Engineer: A phenylalanine set among arginines and lysines on a helix marks this site on a YcfA family protein from the Patescibacteria group. The binder is an antibody Fv.

Target sequence: MTKREKRLRKLFRNPKTVSFKELDSVLRSFKFEVRQPRSGSSHYVYTKGEIQVSVPFKRPYVKEVYVKRVLELIGGENSEEKS

Starting design: VH: EVQLVESGGGLVKPGGSLKLSCAASGFTFSDADMSWVRQSPEKRLEWVAEVWDDGSEIYYPDTLTGRFTISRDNAKNTLYLEMTSLRSEDTAMYYCASDLNGKNYWGQGTLVTVSA VL: DIVMTQSPSSLAVSVGEKVTMSCRSSQSPKYGLILKMLFAWFQQKPGQSPKMLIYWASTRYSGVPDRFTGSGSGTDFTLTISSVQAEDLAVYYCKQSMRTDTFGGGTKLEIK

Here is the predicted structure of the unmutated complex.
């Protein structure tokens, strides 16, 4: 299994125990660019073309809803470039 | 030459226990993810456990309810499966499988028969 | 729980004929691209352990002849053998590795 495949499997298997670092690594491996939070915000903004997702920083884990949202964005057949 | 050799199978009564071993050679064992997959008498394939190369992640199907424990000893190039509270539906050929950066290898299997 | 449904359960063909078999995942189609990345076909010849044929739904594993072709999108995948050879007598299994490793029930290929 490639590193990207292993990370994807973990996100599906354990969506409640995904760290911000793990989710960031997945988004970067799918060529998303990240913008740092504005002052007073914990939200990192990831963009790829017209696709955008905002992910709040949280320790030890990001809330499950954001993990699932990222998986849906990546999992759509029209949203990914060939790797 | 890559080899995966399973051992420790046999006949056991329901409620019993077995510990399977898989001896690996011909590749860098500590770089490979390892799995156990079983095949029923009806030829259905079922994944039963996975452990990552460094041991950091271990996965089981929900249906096994904590009866199986996978472990690895990277110093001995050996994978283990400890099975407890065995039931007749656990009767199967148990295969050791490896995944090293997309390279997939399987052993020959060891037969486990659970019968009263 | 994810179910992988293969069809047909068995078929028999003559050497040189084209064979197509299918596998459907019960996974949501909204994850179709990820499912494709985590989808594989395996071949098990009589008396042998399974071996990988296709990974990423369509990429041939090392040493696999080009008569084997994997394809599919969403939740529906196919394995095609363009010109069956006698040595292709086997059971063929699909597998998805998305949340769990789940195998299909297999398609048994017999040679007339």
């Amino acid at each position: 299994m490639t590193k990207r495949e292993k990370r994807l499997r973990k996100l599906f298997r354990n969506p409640k125990t995904v760290s911000f670092k793990e989710l960031d690594s997945v988004l970067r491996s799918f060529k998303f660019e990240v913008r740092q939070p504005r002052s007073g915000s914990s939200h990192y903004v990831y963009t790829k073309g017209e696709i955008q997702v905002s992910v709040p920083f949280k320790r030890p884990y990001v809330k499950e809803v954001y993990v699932k949202r990222v998986l849906e964005l990546i999992g759509g057949e029209n949203s990914e470039e060939k790797s | 030459e890559v080899q995966l050799v399973e051992s420790g199978g046999g006949l056991v009564k329901p409620g019993g226990s077995l510990k399977l071993s898989c001896a690996a050679s011909g590749f860098t064992f500590s770089d490979a993810d390892m799995s156990w997959v079983r095949q029923s008498p009806e030829k259905r394939l079922e994944w039963v456990a996975e452990v990552w190369d460094d041991g950091s992640e271990i996965y089981y199907p929900d249906t096994l309810t904590g009866r199986f424990t996978i472990s690895r000893d990277n110093a001995k190039n050996t994978l283990y499966l400890e099975m407890t509270s065995l039931r007749s539906e656990d009767t199967a050929m148990y295969y050791c499988a490896s995944d090293l950066n997309g390279k997939n290898y399987w052993g020959q299997g060891t037969l486990v028969t659970v019968s009263a | 729980d994810i179910v992988m449904t293969q069809s047909p359960s068995s078929l028999a063909v003559s050497v040189g004929e084209k064979v197509t078999m299918s596998c459907r995942s019960s996974q949501s189609p909204k994850y179709g691209l990820i499912l494709k990345m985590l989808f594989a076909w395996f071949q098990q010849k009589p008396g042998q352990s399974p071996k990988m044929l296709i990974y990423w739904a369509s990429t041939r594993y090392s040493g696999v002849p080009d008569r084997f072709t994997g394809s599919g999108s969403g939740t529906d995948f196919t394995l095609t053998i363009s010109s069956v050879q006698a040595e292709d007598l086997a059971v063929y299994y699909c597998k998805q590795s998305m949340r769990t490793d789940t195998f299909g029930g297999g398609t048994k290929l017999e040679i007339k």

Analyst: Every interface here is a prediction, and every change in binding is a computational model's assessment of it, not a measurement. The prefixes H: and L: mark the antibody's heavy and light chains, each numbered sequentially, and residues without a prefix belong to the target. Your phenylalanine is Phe12, and its basic neighbours are Lys6, Arg9, Lys10 and Arg13. The site also includes hydrophobic Leu8, Phe30, Leu71 and Ile74, and acidic Glu5 and Glu72. Each trial is compared with the parent, the best design up to that point.

Engineer: What does H:p.Leu100Asp do in CDR-H3?

Analyst: Predicted affinity is about the same, so the starting design remains the parent. The leucine has no steady contact with the target, and the aspartate only grazes Met1. Exchanging a hydrophobic side chain for an acid probably matters little because neither is much engaged.

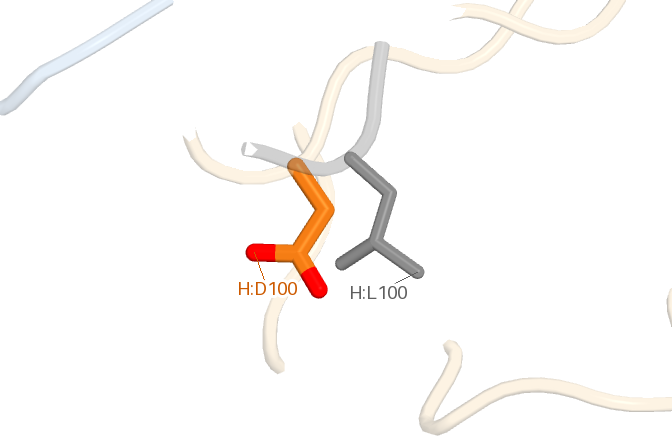
H:p.Leu100Asp is shown with the old side chain gray and the new one orange; target residues, blue in close-ups, are too distant to appear here. The close-ups each come from a single predicted structure, whose polar contacts are dashed; only those that persist from model to model count as bonds in the text.

Engineer: And L:p.Asp101Ala, in CDR-L3?

Analyst: That edit is predicted to impair binding severely and is discarded. In the parent, L:Asp101 forms salt bridges with Arg9 and Arg13, one helical turn apart. Alanine has no charge to offer them. The variant cannot be placed on the target with confidence, so its contacts are unknown, but losing the carboxylate beside two arginines is the likely cause.

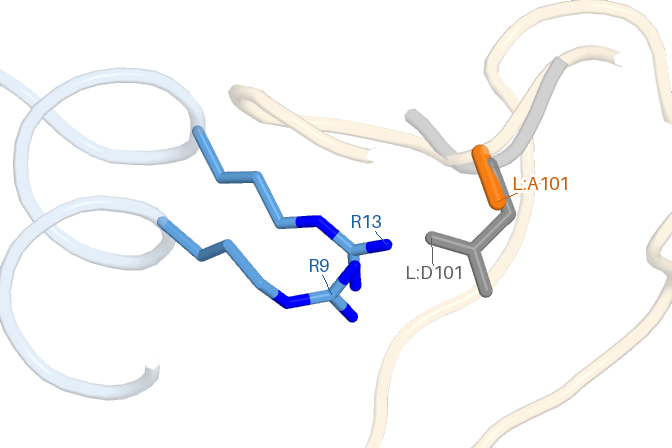
L:p.Asp101Ala is laid onto the parent's pose, with Arg9 and Arg13 drawn.

Engineer: How does L:p.Leu33Trp fare in CDR-L1?

Analyst: Predicted affinity is lower, and leucine stays. L:Leu33 rests against Gly75, and their backbones share a hydrogen bond. With tryptophan, the model gives no reliable arrangement of the complex. A large, rigid indole may be hard to accommodate where two backbones approach so closely, though that is an inference.

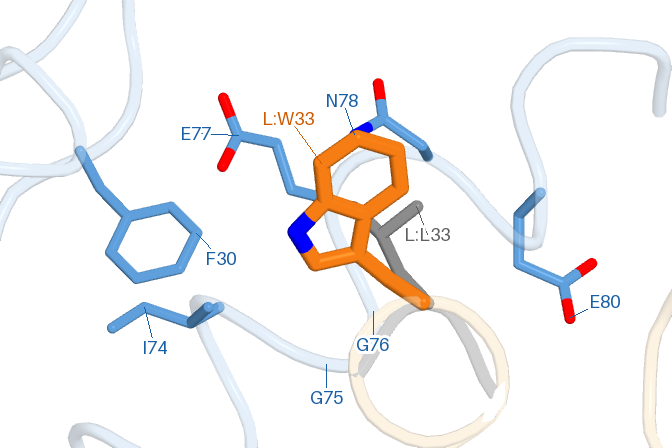
L:p.Leu33Trp appears with Phe30, Ile74, Gly75 and nearby target loop residues.

Engineer: What about H:p.Gly55Pro, in CDR-H2?

Analyst: It is predicted to improve binding, and this variant becomes the parent. The contacts do not explain why. Neither glycine nor proline touches the target steadily, and elsewhere H:Glu57 loses its packing against Lys10 and H:Asp99 its packing against Met1. Proline restricts a backbone that glycine leaves flexible, so it may steady the loop that presents H:Trp52 and H:Asp53 to Lys6.

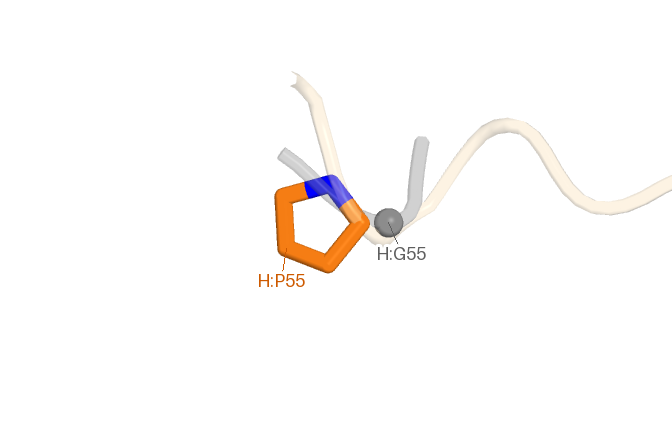
H:p.Gly55Pro is shown with no target residue near enough to draw.

Engineer: With that proline in place, what comes of H:p.Gly102His in CDR-H3?

Analyst: Predicted affinity is much higher, so the histidine is carried forward with the proline. Glycine has no side chain and makes no steady contact here. Histidine lies against Glu5 and hydrogen bonds to it, while H:Trp52 gains packing against Lys10. An imidazole can donate a hydrogen bond to a carboxylate and also cover the side chain's carbons. That plausibly accounts for the gain, giving a heavy-chain partner to a glutamate already met by L:Leu38 and L:Trp56.

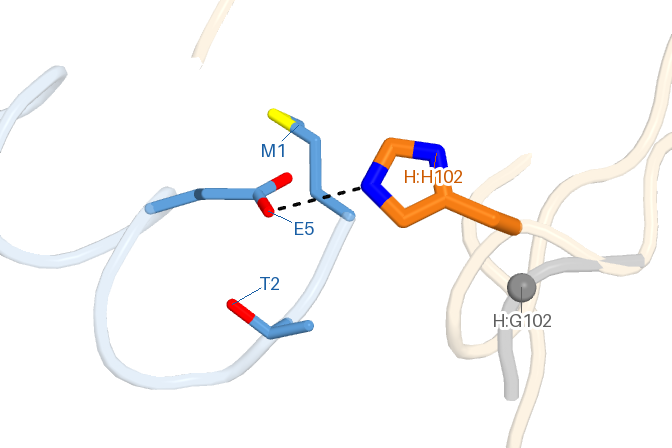
H:p.Gly102His is drawn beside Met1, Thr2 and Glu5.

Engineer: What happens with L:p.Tyr31Leu, in CDR-L1?

Analyst: The model predicts far lower affinity, and the parent keeps its tyrosine. L:Tyr31 spans Phe12, Leu71 and Glu72, linking two helical parts of the site. Leucine retains only the contact with Phe12, and the neighbouring salt bridge from L:Lys30 to Glu72 disappears. Hydrophobicity alone seems insufficient without the reach and flat face of the ring.

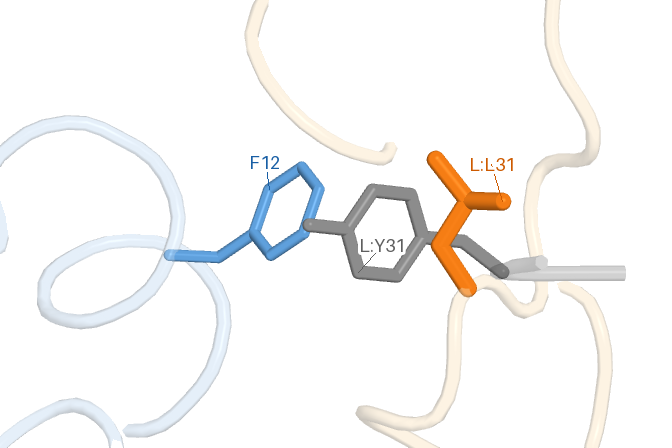
L:p.Tyr31Leu is shown with Phe12, the parent laid onto the variant's pose.

Engineer: And L:p.Lys30Arg, one position earlier?

Analyst: Predicted binding is essentially unchanged, so lysine stays. Both side chains lie along Glu72 and form a salt bridge with it. Each has a long stem ending in a positive charge, and arginine's broader tip apparently adds nothing.

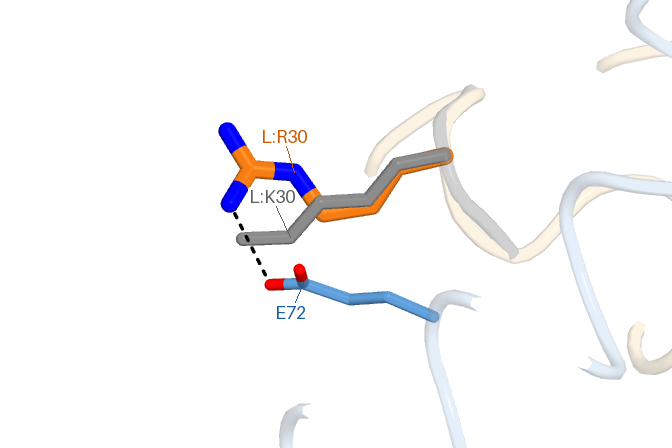
L:p.Lys30Arg appears next to Glu72.

Engineer: What is the effect of H:p.Asn101Arg, in CDR-H3?

Analyst: There is little change in predicted affinity, and the edit is not kept. Asparagine brushes Met1 and Thr2, while arginine brushes only Met1. The extra length and charge find no steady partner at the target's N-terminus, which suggests a peripheral position.

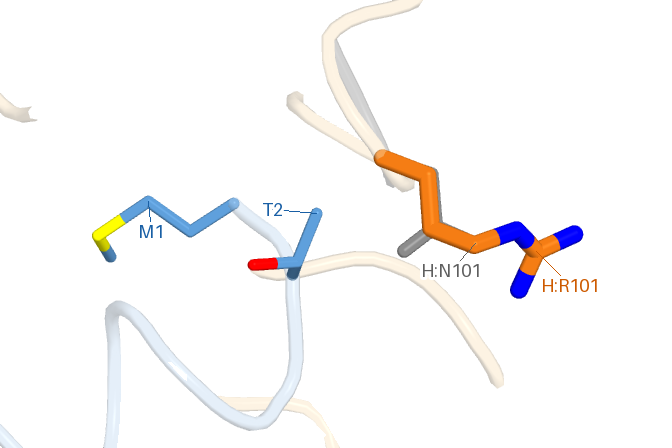
H:p.Asn101Arg is shown with Met1 and Thr2.

Engineer: How about L:p.Arg99Lys, in CDR-L3?

Analyst: It leaves predicted affinity level with the parent's, so arginine remains. Either residue sits against Phe12 and Arg13 and makes a backbone hydrogen bond with Arg13. Those contacts appear to need the main chain and a long side-chain stem, which both supply. A new hydrogen bond between the backbones of L:Lys30 and Gly76 brings no evident advantage.

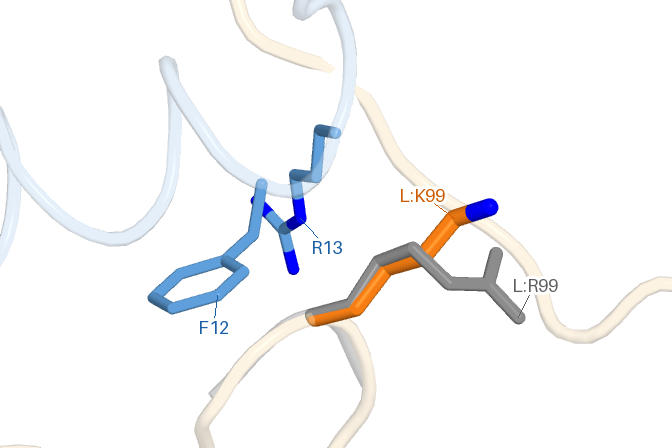
L:p.Arg99Lys is drawn with Phe12 and Arg13.

Engineer: What does L:p.Trp56Arg do in CDR-L2?

Analyst: Binding is predicted to stay about the same, and tryptophan is retained. Its hydrogen bond to Glu5 becomes a salt bridge with arginine. Elsewhere, H:Asp33 gains packing against Lys6 and H:Asn101 a backbone hydrogen bond with Met1, while H:Trp52 loses contact with Met1 and Lys10. These shifts may cancel. A salt bridge also need not outperform a neutral hydrogen bond, since charged groups cost more to take out of water.

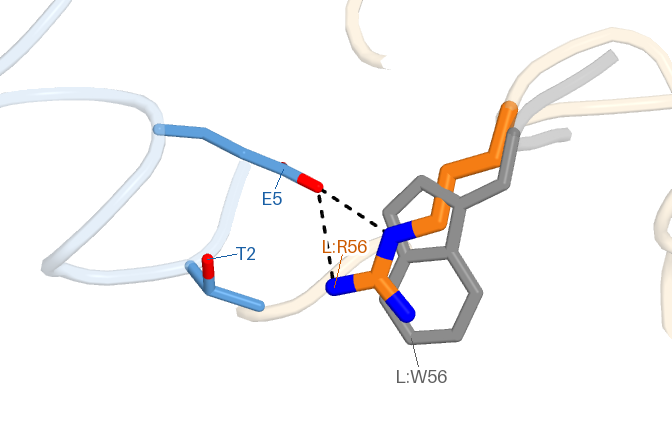
L:p.Trp56Arg appears with Thr2 and Glu5.

Engineer: And L:p.Met37Leu, in CDR-L1?

Analyst: Predicted affinity hardly moves, so the parent stands. Methionine and leucine both rest against Phe30, whose ring seems to accept either similarly sized hydrophobic partner. The backbone hydrogen bond between H:Asn101 and Met1 appears here too, again without a clear benefit.

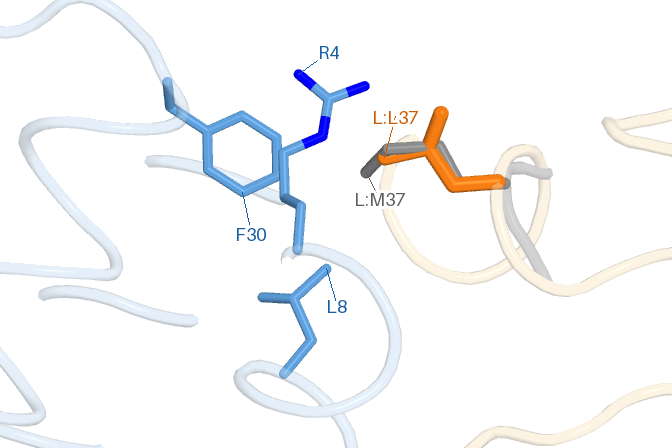
L:p.Met37Leu is shown among Arg4, Leu8 and Phe30.

Engineer: What comes of L:p.Lys30Tyr, in the same loop?

Analyst: This edit is predicted to impair binding and is dropped. Lysine's packing and salt bridge with Glu72 give way to glancing contacts with Glu72, Gly75 and Gly76. Since arginine is tolerated here and tyrosine is not, the position probably needs a positive charge on a flexible side chain.

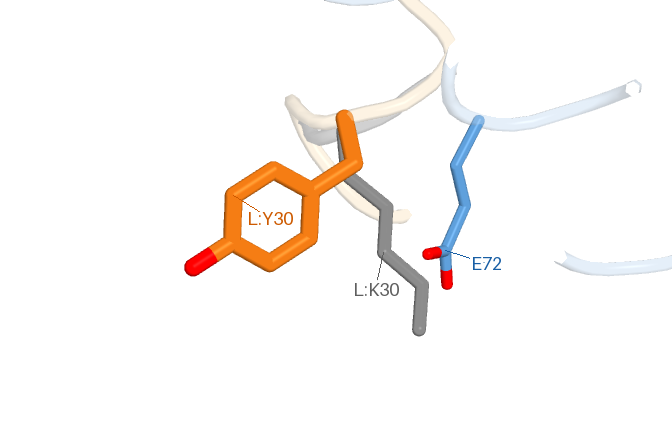
L:p.Lys30Tyr is drawn beside Glu72.

Engineer: How does L:p.Tyr31Ser fare next door?

Analyst: Predicted affinity is much lower, so tyrosine stays. In place of the ring's packing against Phe12, Leu71 and Glu72, serine only skims Phe12 and Gly75. The salt bridge from L:Lys30 to Glu72 is lost again, and new packing of L:Ser97 against Arg9 does not compensate. Neither a small hydroxyl-bearing residue nor leucine replaces tyrosine, suggesting that its ring both fills this surface and helps position the adjacent lysine.

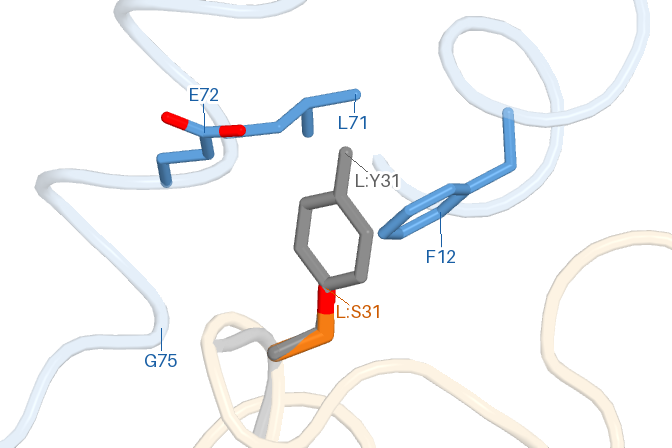
L:p.Tyr31Ser appears with Phe12, Leu71, Glu72 and Gly75.

Engineer: What about L:p.Leu33Lys, also in CDR-L1?

Analyst: The prediction is for similar affinity, and the edit is not adopted. In this parent, L:Leu33 lies against Gly75, Gly76, Glu77 and Ser79. Lysine keeps the contacts with the glycines and the backbone hydrogen bond to Gly75, but forms no salt bridge with the nearby glutamates. The packing farther along the target loop therefore looks dispensable.

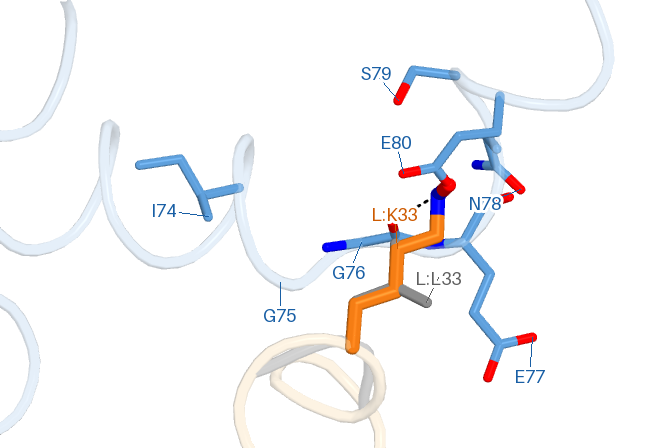
L:p.Leu33Lys is shown along the target stretch from Ile74 to Glu80.

Engineer: And L:p.Leu33Met at that position?

Analyst: No appreciable change in binding is predicted, and leucine remains. Methionine preserves the backbone hydrogen bond and packing with Gly75, and touches Glu80 in place of Gly76, Glu77 and Ser79. As with lysine, H:Asp33 gains packing against Lys6. Leucine, lysine and methionine are all slimmer than tryptophan, which may be what lets the backbones meet.

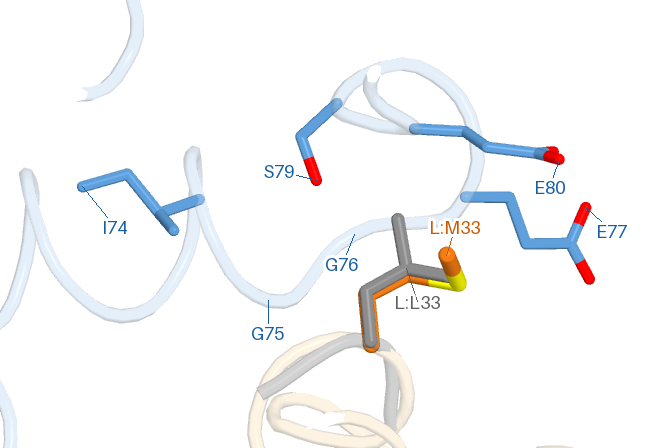
L:p.Leu33Met is drawn with Ile74, Gly75, Gly76, Glu77, Ser79 and Glu80.

Engineer: Which design comes out best overall?

Analyst: It is the one carrying H:p.Gly55Pro + H:p.Gly102His. Its predicted affinity is much higher than the starting design's, and its interface is modelled with confidence.

Final design: VH: EVQLVESGGGLVKPGGSLKLSCAASGFTFSDADMSWVRQSPEKRLEWVAEVWDDPSEIYYPDTLTGRFTISRDNAKNTLYLEMTSLRSEDTAMYYCASDLNHKNYWGQGTLVTVSA VL: DIVMTQSPSSLAVSVGEKVTMSCRSSQSPKYGLILKMLFAWFQQKPGQSPKMLIYWASTRYSGVPDRFTGSGSGTDFTLTISSVQAEDLAVYYCKQSMRTDTFGGGTKLEIK

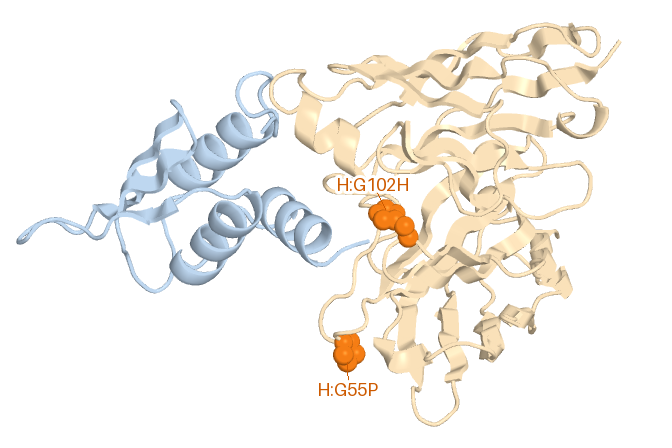
The final complex shows the target in pale blue and the binder in pale orange, with the side chains from H:p.Gly55Pro + H:p.Gly102His as orange spheres.

Engineer: So what does this target want from a binder?

Analyst: The predictions favor acids facing its basic helix. L:Asp101, paired with Arg9 in the final design, has direct support from a trial. H:Glu50 pairs with Arg9 and Arg13, H:Asp33 and H:Asp53 with Lys6, and H:Glu57 with Lys10, though no edit tests those.

They also favor tyrosine at L:31 across Phe12, Leu71 and Glu72, with lysine or arginine at L:30 for Glu72. The untested L:Ile34 covers the adjoining hydrophobic patch. Glu5 suits hydrogen-bond donors, with histidine at H:102 and either tryptophan or arginine at L:56. Proline is preferred to glycine at H:55, possibly for its effect on loop shape.

There is some latitude at L:33, L:37, L:99, H:100 and H:101, although the tolerated edits bring no predicted gain. The changes to avoid, by these predictions, are removing the acid at L:101, replacing the ring at L:31 with a smaller side chain, giving up the positive charge at L:30, and placing tryptophan at L:33, where the binder's backbone meets Gly75.